Student: The target is a bacterial YdhG-like domain-containing protein: MEAFDDIHARLRAVMLDNAPGQVVGKDEAGDLVVRTAAVDPKTGQPGWFGTVTIKKSYVAYHLMPLYTDAALSESVSPALAKRRQGKTCFNFKAVDEALFGELALLTRRAAGL

The starting nanobody, numbered sequentially along its chain, is: QVQLQESGGGLVQAGGSLRLSCAASGNLSSFARTGWYRQAPGKEREFVASIYRDGFTVYADSVKGRFTISRDNAKNTVYLQMNSLKPEDTAVYYCAVRQILSPGGFGFYEYWGQGTQVTVSS

In silico complex, binder last:
């Protein structure tokens, strides 16, 4: 949908602008994948940092550090938590400047900025 | 390698206060976050408080308003001021840091102290 393209473009910018040290693994229409610069010693491959993907009924913003960082997870506001699905994902059907600003800060902290 | 040394634990009566210190061998300003965790016997380790590189602090709900995390980058030391202590705060307290590989992932390297016992008697 045209609205989801705009949401995706905005969230793609949030991810890329706030994780400058990470590595873009995929950047296609409606599908951004960002990997860690660090290599996971168990797999020999870069880890997963986050994704921004257009789904059928929303745009999904995934931030993998939320899976292992309890402090980061605890910092998610009640308003942003309403968009949360599982541990690492936030789903959006509309642009929300305040929540996207919060995601920017969350992403910077996840990246160690 | 980063080494962490906790101090300041001990026995204290309910309502009392303790201040924990965590001295780091590395430069604290180079870590993504420094935090305190605790583990009571028979329970999983749980998050207590963290301070991020940008100075933002996060607390577990169970300690909000009673505990304060702070750091002194010049001394490479992080503190946990614990006020209004309760028997349920009894645990081994661990300091931990998440190191960012340059300009790296979300901290595949975490370094942990050996822990300091805090016992709160009623």
């Amino acid at each position: 949908m045209e609205a989801f393209d705009d949401i995706h473009a905005r969230l793609r910018a949030v991810m890329l602008d706030n994780a400058p040290g990470q590595v873009v693994g995929k950047d296609e229409a409606g599908d951004l994948v960002v990997r860690t610069a660090a290599v996971d010693p168990k797999t020999g491959q870069p880890g997963w940092f986050g994704t921004v993907t257009i789904k059928k009924s929303y745009v999904a913003y995934h931030l993998m550090p939320l899976y292992t960082d309890a402090a980061l997870s605890e910092s998610v506001s009640p308003a942003l938590a309403k968009r949360r699905q599982g541990k690492t994902c936030f789903n959006f059907k509309a642009v929300d400047e305040a929540l996207f600003g919060e995601l920017a800060l969350l992403t910077r902290r996840a990246a160690g900025l | 390698q980063v080494q962490l040394q906790e101090s300041g634990g001990g026995l204290v009566q309910a309502g009392g206060s303790l201040r924990l210190s965590c001295a780091a061998s590395g430069n604290l300003s180079s870590f993504a976050r420094t935090g305190w965790y605790r583990q009571a016997p028979g329970k999983e380790r749980e998050f207590v408080a963290s301070i991020y590189r940008d100075g933002f602090t996060v607390y577990a709900d169970s300690v909000k308003g009673r505990f304060t995390i702070s750091r002194d980058n010049a001394k490479n030391t992080v503190y946990l001021q614990m006020n209004s202590l309760k028997p349920e705060d009894t645990a081994v307290y661990y300091c931990a840091v998440r190191q960012i590989l340059s300009p790296g992932g979300f901290g595949f390297y975490e370094y942990w102290g050996q822990g300091t016992q805090v016992t709160v008697s009623s």

Tutor: All the structures and changes in binding here come from prediction, not measurement.

Student: The first design changes the binder's arginine 33 to threonine in CDR1 and leucine 101 to phenylalanine in CDR3. Arg33 forms a salt bridge with the target's Asp69, and Leu101 grazes its Ala38. True or false: this is predicted to outperform the starting design.

Tutor: False, the two roughly tie, so neither mutation is kept. Thr33 has no stable contact, and Phe101 still only grazes Ala38. The salt bridge seems dispensable here, perhaps because the binder's Arg98 also pairs with Asp69.

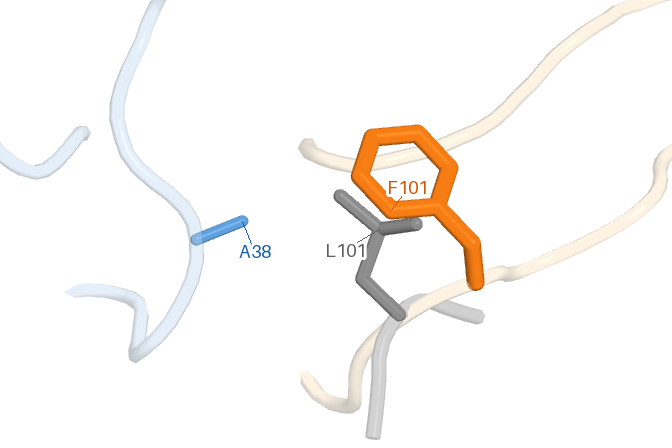
Leucine 101 to phenylalanine near the target's Ala38, with the old side chain gray, the new one orange and target residues blue. Dashes in these pictures mark polar contacts in a single prediction; the text follows the consensus of the predictions, so the two can differ.

Student: How does tyrosine 52 to phenylalanine compare in predicted affinity? In CDR2, Tyr52 lies against the target's Ala71, Leu72 and Arg109, and hydrogen-bonds to Asp69 and the Leu72 backbone.

Tutor: It outperforms the start and becomes the running best. Phe52 loses both hydrogen bonds, keeps the packing and adds the target's Ser75, while the binder's Arg33 shifts its packing from Asp69 to Ala71. Burying a hydroxyl means stripping away its water, and those bonds may not repay that cost.

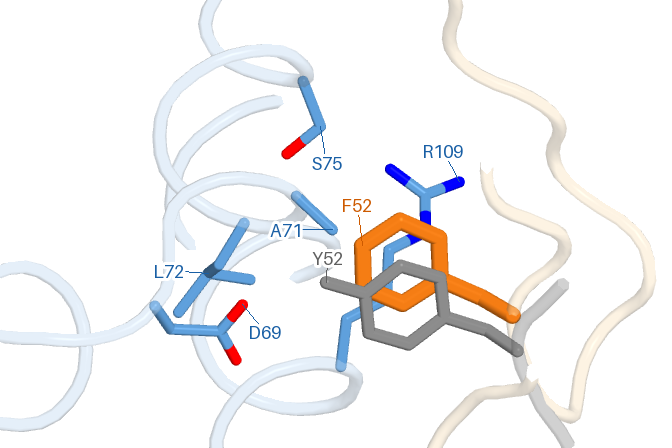
Tyrosine 52 to phenylalanine, with the target's Asp69, Ala71, Leu72, Ser75 and Arg109.

Student: How do aspartate 54 to threonine and phenylalanine 56 to histidine change affinity? Both CDR2 residues rest on the target's Arg109, Asp54 through a salt bridge, and Phe56 also meets Ser75.

Tutor: They are predicted to lower it sharply, and are dropped. No reliable binding arrangement emerges. Removing the negative charge opposite Arg109 is a plausible cause, but the two mutations cannot be separated.

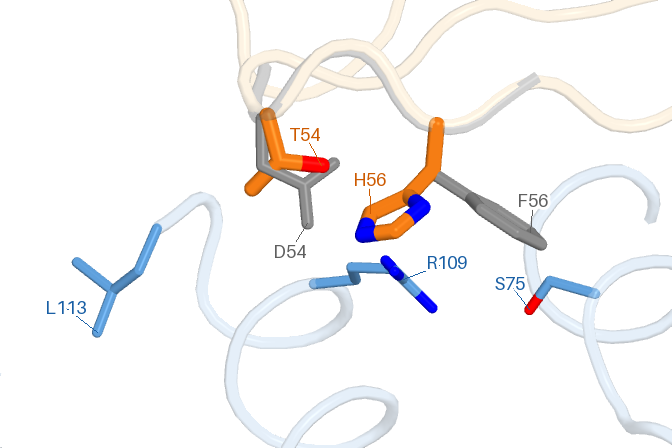
Aspartate 54 to threonine and phenylalanine 56 to histidine, laid onto the earlier pose, with the target's Ser75, Arg109 and Leu113.

Student: In CDR3, Phe106 rests on the target's Pro41. True or false: phenylalanine 106 to tyrosine is predicted to beat the running best.

Tutor: False, they are about level, and Phe106 stays. Tyr106 only brushes the target's Ala38, Val39 and Pro41. The binder's Arg98 gains a hydrogen bond to the target's Thr68 backbone, with no evident benefit.

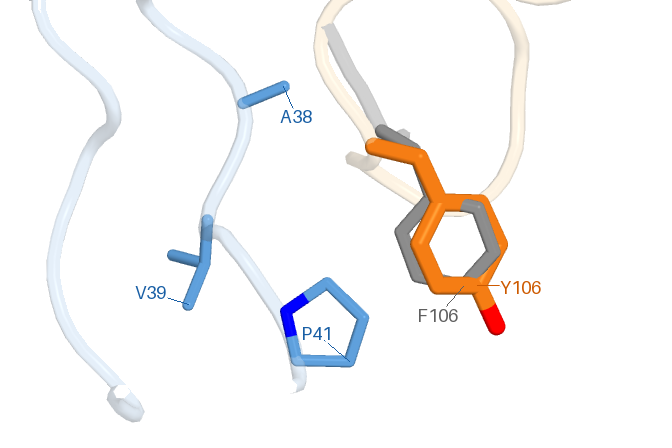
Phenylalanine 106 to tyrosine, with the target's Ala38, Val39 and Pro41.

Student: I would like to know how phenylalanine 56 to arginine with proline 103 to alanine compares. Phe56 contacts the target's Ser75 and Arg109, while Pro103 in CDR3 skims its Ala37.

Tutor: Its predicted affinity falls far short, so the running best stands. The complex cannot be modelled with confidence. Arg56 would put a positive charge beside the target's Arg109, which suggests repulsion, though losing the proline could also loosen CDR3.

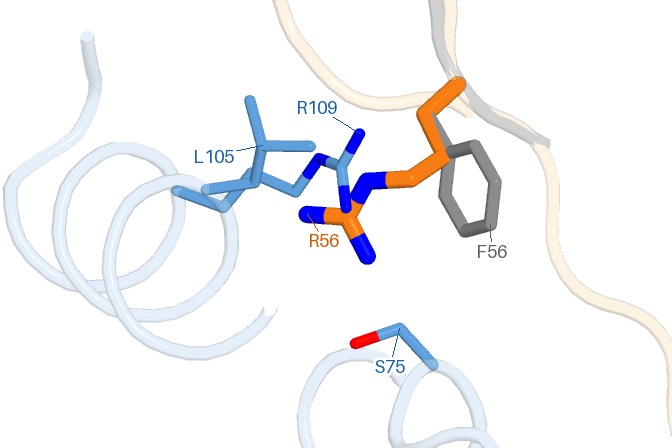
Phenylalanine 56 to arginine, laid onto the earlier pose, with the target's Ser75, Leu105 and Arg109.

Student: What do phenylalanine 52 to tyrosine and phenylalanine 106 to tyrosine do together? Phe52 sits against the target's Ala71, Leu72, Ser75 and Arg109, and Phe106 against Pro41.

Tutor: They lower predicted affinity and are discarded. Tyr52 regains its hydrogen bonds but loses Ser75, and Tyr106 lies on the target's Thr36. Since Tyr106 alone made little difference, the hydroxyl at position 52 is the likely cause.

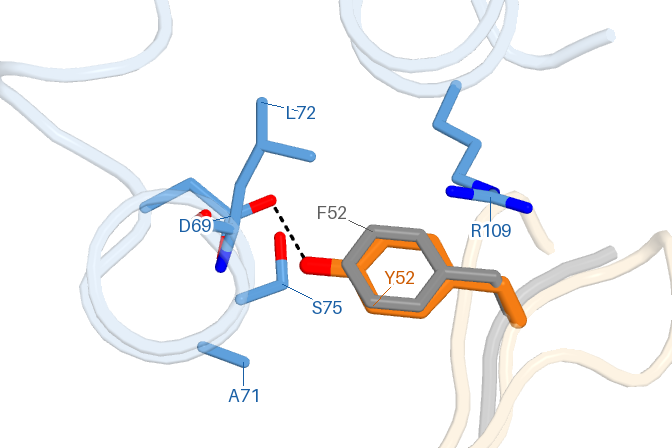
Phenylalanine 52 to tyrosine, with the target's Asp69, Ala71, Leu72, Ser75 and Arg109.

Student: True or false: phenylalanine 106 to methionine, replacing the ring on the target's Pro41, is expected to outperform the running best.

Tutor: False, it ties and is not kept. The flexible Met106 settles on the target's Thr36 and Pro65, apparently trading one modest contact for another.

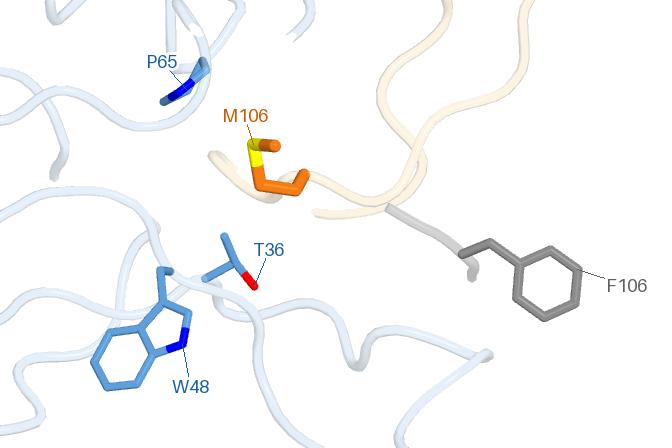
Phenylalanine 106 to methionine, with the old binder laid onto the new pose, beside the target's Thr36, Trp48 and Pro65.

Student: Gly105 in CDR3 lightly touches the target's Ala38. How does glycine 105 to serine compare?

Tutor: It closely matches the running best in predicted affinity, so Gly105 stays. Ser105 merely skims the target's Thr36 and Ala38, with no hydrogen bond to reward its hydroxyl.

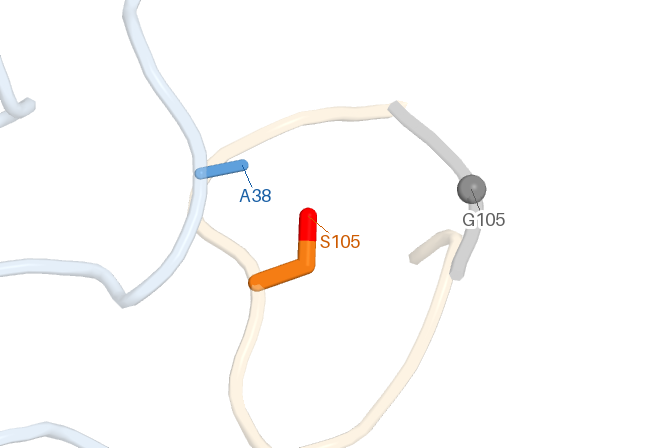
Glycine 105 to serine, with the old binder laid onto the new pose, near the target's Ala38.

Student: How does isoleucine 100 to leucine change affinity? In CDR3, Ile100 grazes the target's Ala110, Ala111 and Gly112.

Tutor: The prediction leaves it essentially unchanged, and Ile100 stays. Leu100 grazes the same residues, so its different branching probably matters little. A new hydrogen bond from the binder's Pro103 backbone to the target's Gln22 brings no clear gain.

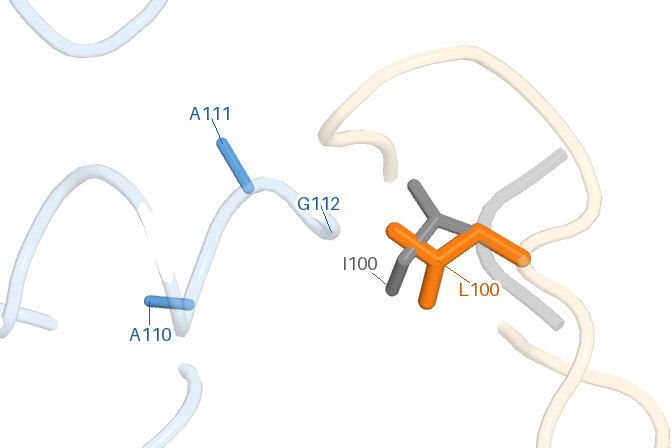
Isoleucine 100 to leucine, with the target's Ala110, Ala111 and Gly112.

Student: True or false: phenylalanine 106 to valine, a smaller side chain where the ring meets the target's Pro41, is predicted to bind better.

Tutor: False, it ties, leaving the running best as it is. Val106 lies along the target's Ala38, Val39 and Asp40. That loop seems to offer several resting places rather than a fitted pocket.

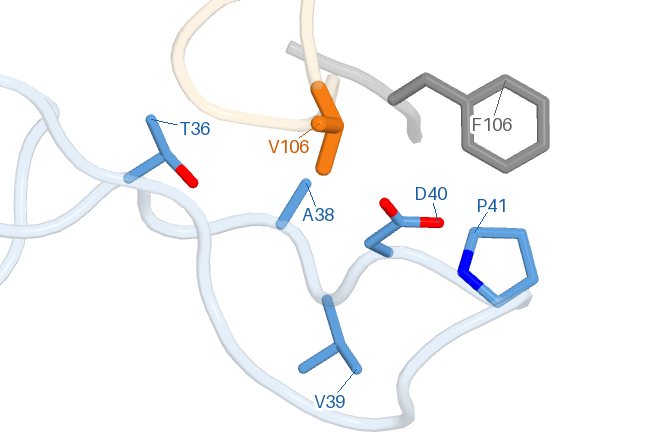
Phenylalanine 106 to valine, with the target's Thr36, Ala38, Val39, Asp40 and Pro41.

Student: I would like to know how phenylalanine 56 to threonine compares, given the ring's contacts with the target's Ser75 and Arg109.

Tutor: It is predicted to bind better and becomes the running best, alongside Phe52. Thr56 gives up Ser75 but both touches and hydrogen-bonds to Arg109. The binder's Lys64 gains a salt bridge with the target's Glu74, and its Ala32 and Ile100 settle on Gly112, while its Arg33 and Phe47 lose packing on Ala71 and Glu74 respectively. A small hydrogen-bond acceptor probably suits Arg109 and may let the binder reseat.

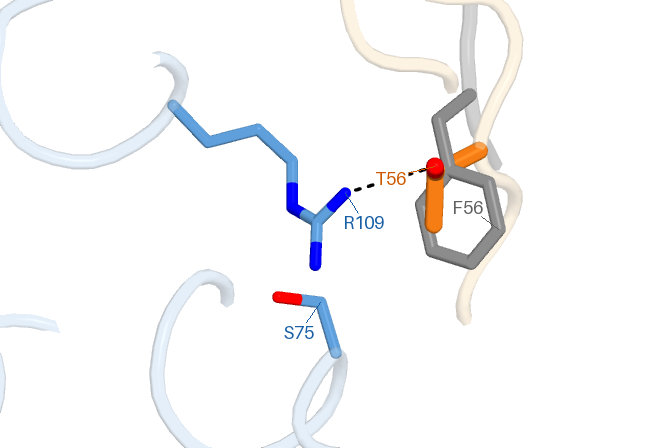
Phenylalanine 56 to threonine, with the target's Ser75 and Arg109.

Student: What does tyrosine 59 to phenylalanine do to affinity? This CDR2 residue only just reaches the target's Glu74.

Tutor: It leaves predicted affinity about the same and is not kept. Phe59 is equally peripheral, so the hydroxyl seems to matter little here.

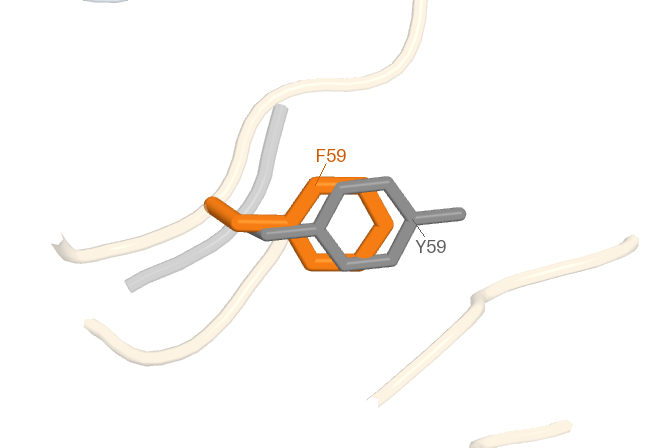
Tyrosine 59 to phenylalanine, with no target residue close enough to be drawn.

Student: Take valine 58 to alanine with glycine 105 to alanine. Val58 in CDR2 rests on the target's Glu74 and Ser75, and Gly105 now brushes its Thr68. True or false: the pair is predicted to outperform the running best.

Tutor: True, and both mutations are carried forward. Ala58 keeps the same partners, Ala105 has no lasting contact, and the binder's framework Phe47 gains packing on the target's Ala70 and Glu74. A smaller residue 58 may let that helix approach more closely, but Ala105 could stiffen CDR3, and neither mutation appears alone.

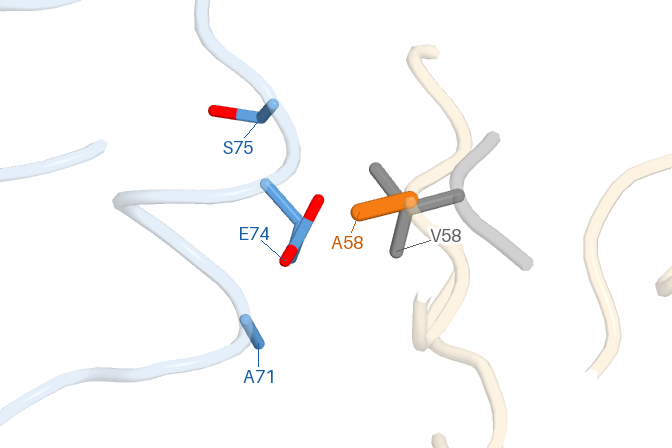
Valine 58 to alanine, with the target's Ala71, Glu74 and Ser75.

Student: How does arginine 33 to histidine with phenylalanine 52 to leucine compare? Arg33 pairs with the target's Asp69, and Phe52 contacts Ala71, Leu72, Ser75 and Arg109.

Tutor: It falls far short in predicted affinity and is dropped. No dependable pose is found. Since the Thr33 design tolerated losing the salt bridge, I suspect leucine cannot replace the broad ring, though His33 may contribute.

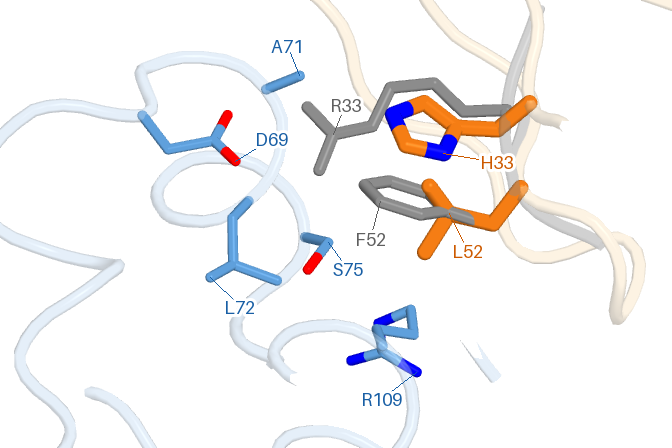
Arginine 33 to histidine and phenylalanine 52 to leucine, laid onto the earlier pose, with the target's Asp69, Ala71, Leu72, Ser75 and Arg109.

Student: Phe106 now lies on the target's Ala38. How does phenylalanine 106 to isoleucine change affinity?

Tutor: Hardly at all in the prediction, so Phe106 remains. Ile106 contacts the target's Thr36 and Ala38, and the binder's Gly104 gains a backbone hydrogen bond with the target's Ala37. This loop again seems indifferent to side-chain shape.

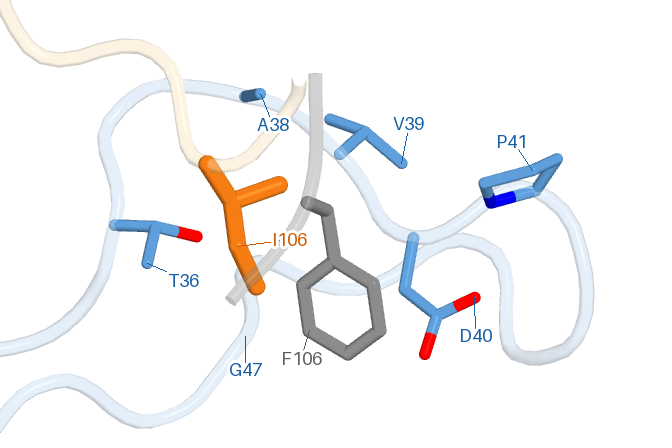
Phenylalanine 106 to isoleucine, with the target's Thr36, Ala38, Val39, Asp40, Pro41 and Gly47.

Student: In CDR2, Ser50 grazes the target's Ala71, while Phe52 contacts Ala71, Leu72, Ser75 and Arg109. True or false: serine 50 to glutamine with phenylalanine 52 to tyrosine is predicted to beat the running best.

Tutor: False, it does far worse and is discarded. The binder finds no convincing placement. Tyr52 was unfavorable before but still allowed a pose, so the longer Gln50 may add crowding near Ala71, though that is not isolated.

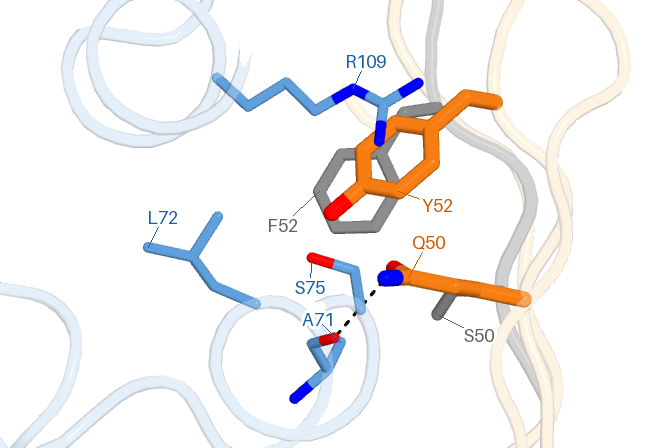
Serine 50 to glutamine and phenylalanine 52 to tyrosine, with the target's Ala71, Leu72, Ser75 and Arg109.

Student: Which design is best overall?

Tutor: The one combining tyrosine 52 to phenylalanine, phenylalanine 56 to threonine, valine 58 to alanine and glycine 105 to alanine. It is predicted to bind far better than the start, with a confidently modelled interface: QVQLQESGGGLVQAGGSLRLSCAASGNLSSFARTGWYRQAPGKEREFVASIFRDGTTAYADSVKGRFTISRDNAKNTVYLQMNSLKPEDTAVYYCAVRQILSPGAFGFYEYWGQGTQVTVSS

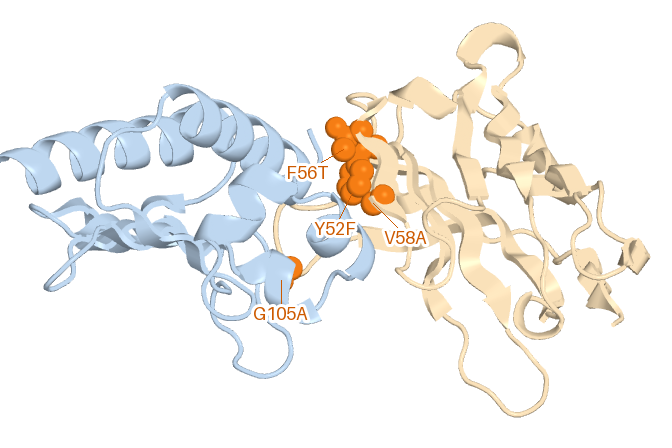
The whole final complex, with the target pale blue, the binder pale orange and side chains that differ from the start as orange spheres.

Student: What does this target want from a binder?

Tutor: The predictions favor CDR2 fitted against the target's helix from Ala70 to Ser75 and its Arg109. On the binder, that means an aromatic ring without a hydroxyl at 52, and a small hydrogen-bonding threonine at 56 beside negatively charged Asp54, both facing Arg109. Small residues at 50 and 58 also seem favored, though the evidence for those and for Asp54 comes from paired mutations.

Around this core, the binder's Phe47 lies on the helix, Lys64 pairs with the target's Glu74, Arg33 and Arg98 pair with Asp69, and Arg53 hydrogen-bonds to the Gly112 backbone. Of these binder positions, only 33 is varied.

The predictions argue against tyrosine at 52 and, less certainly, against leucine there, a longer side chain at 50, and removing negative or adding positive charge near Arg109. They offer little reward for conservative swaps at the binder's positions 59, 100 and 106.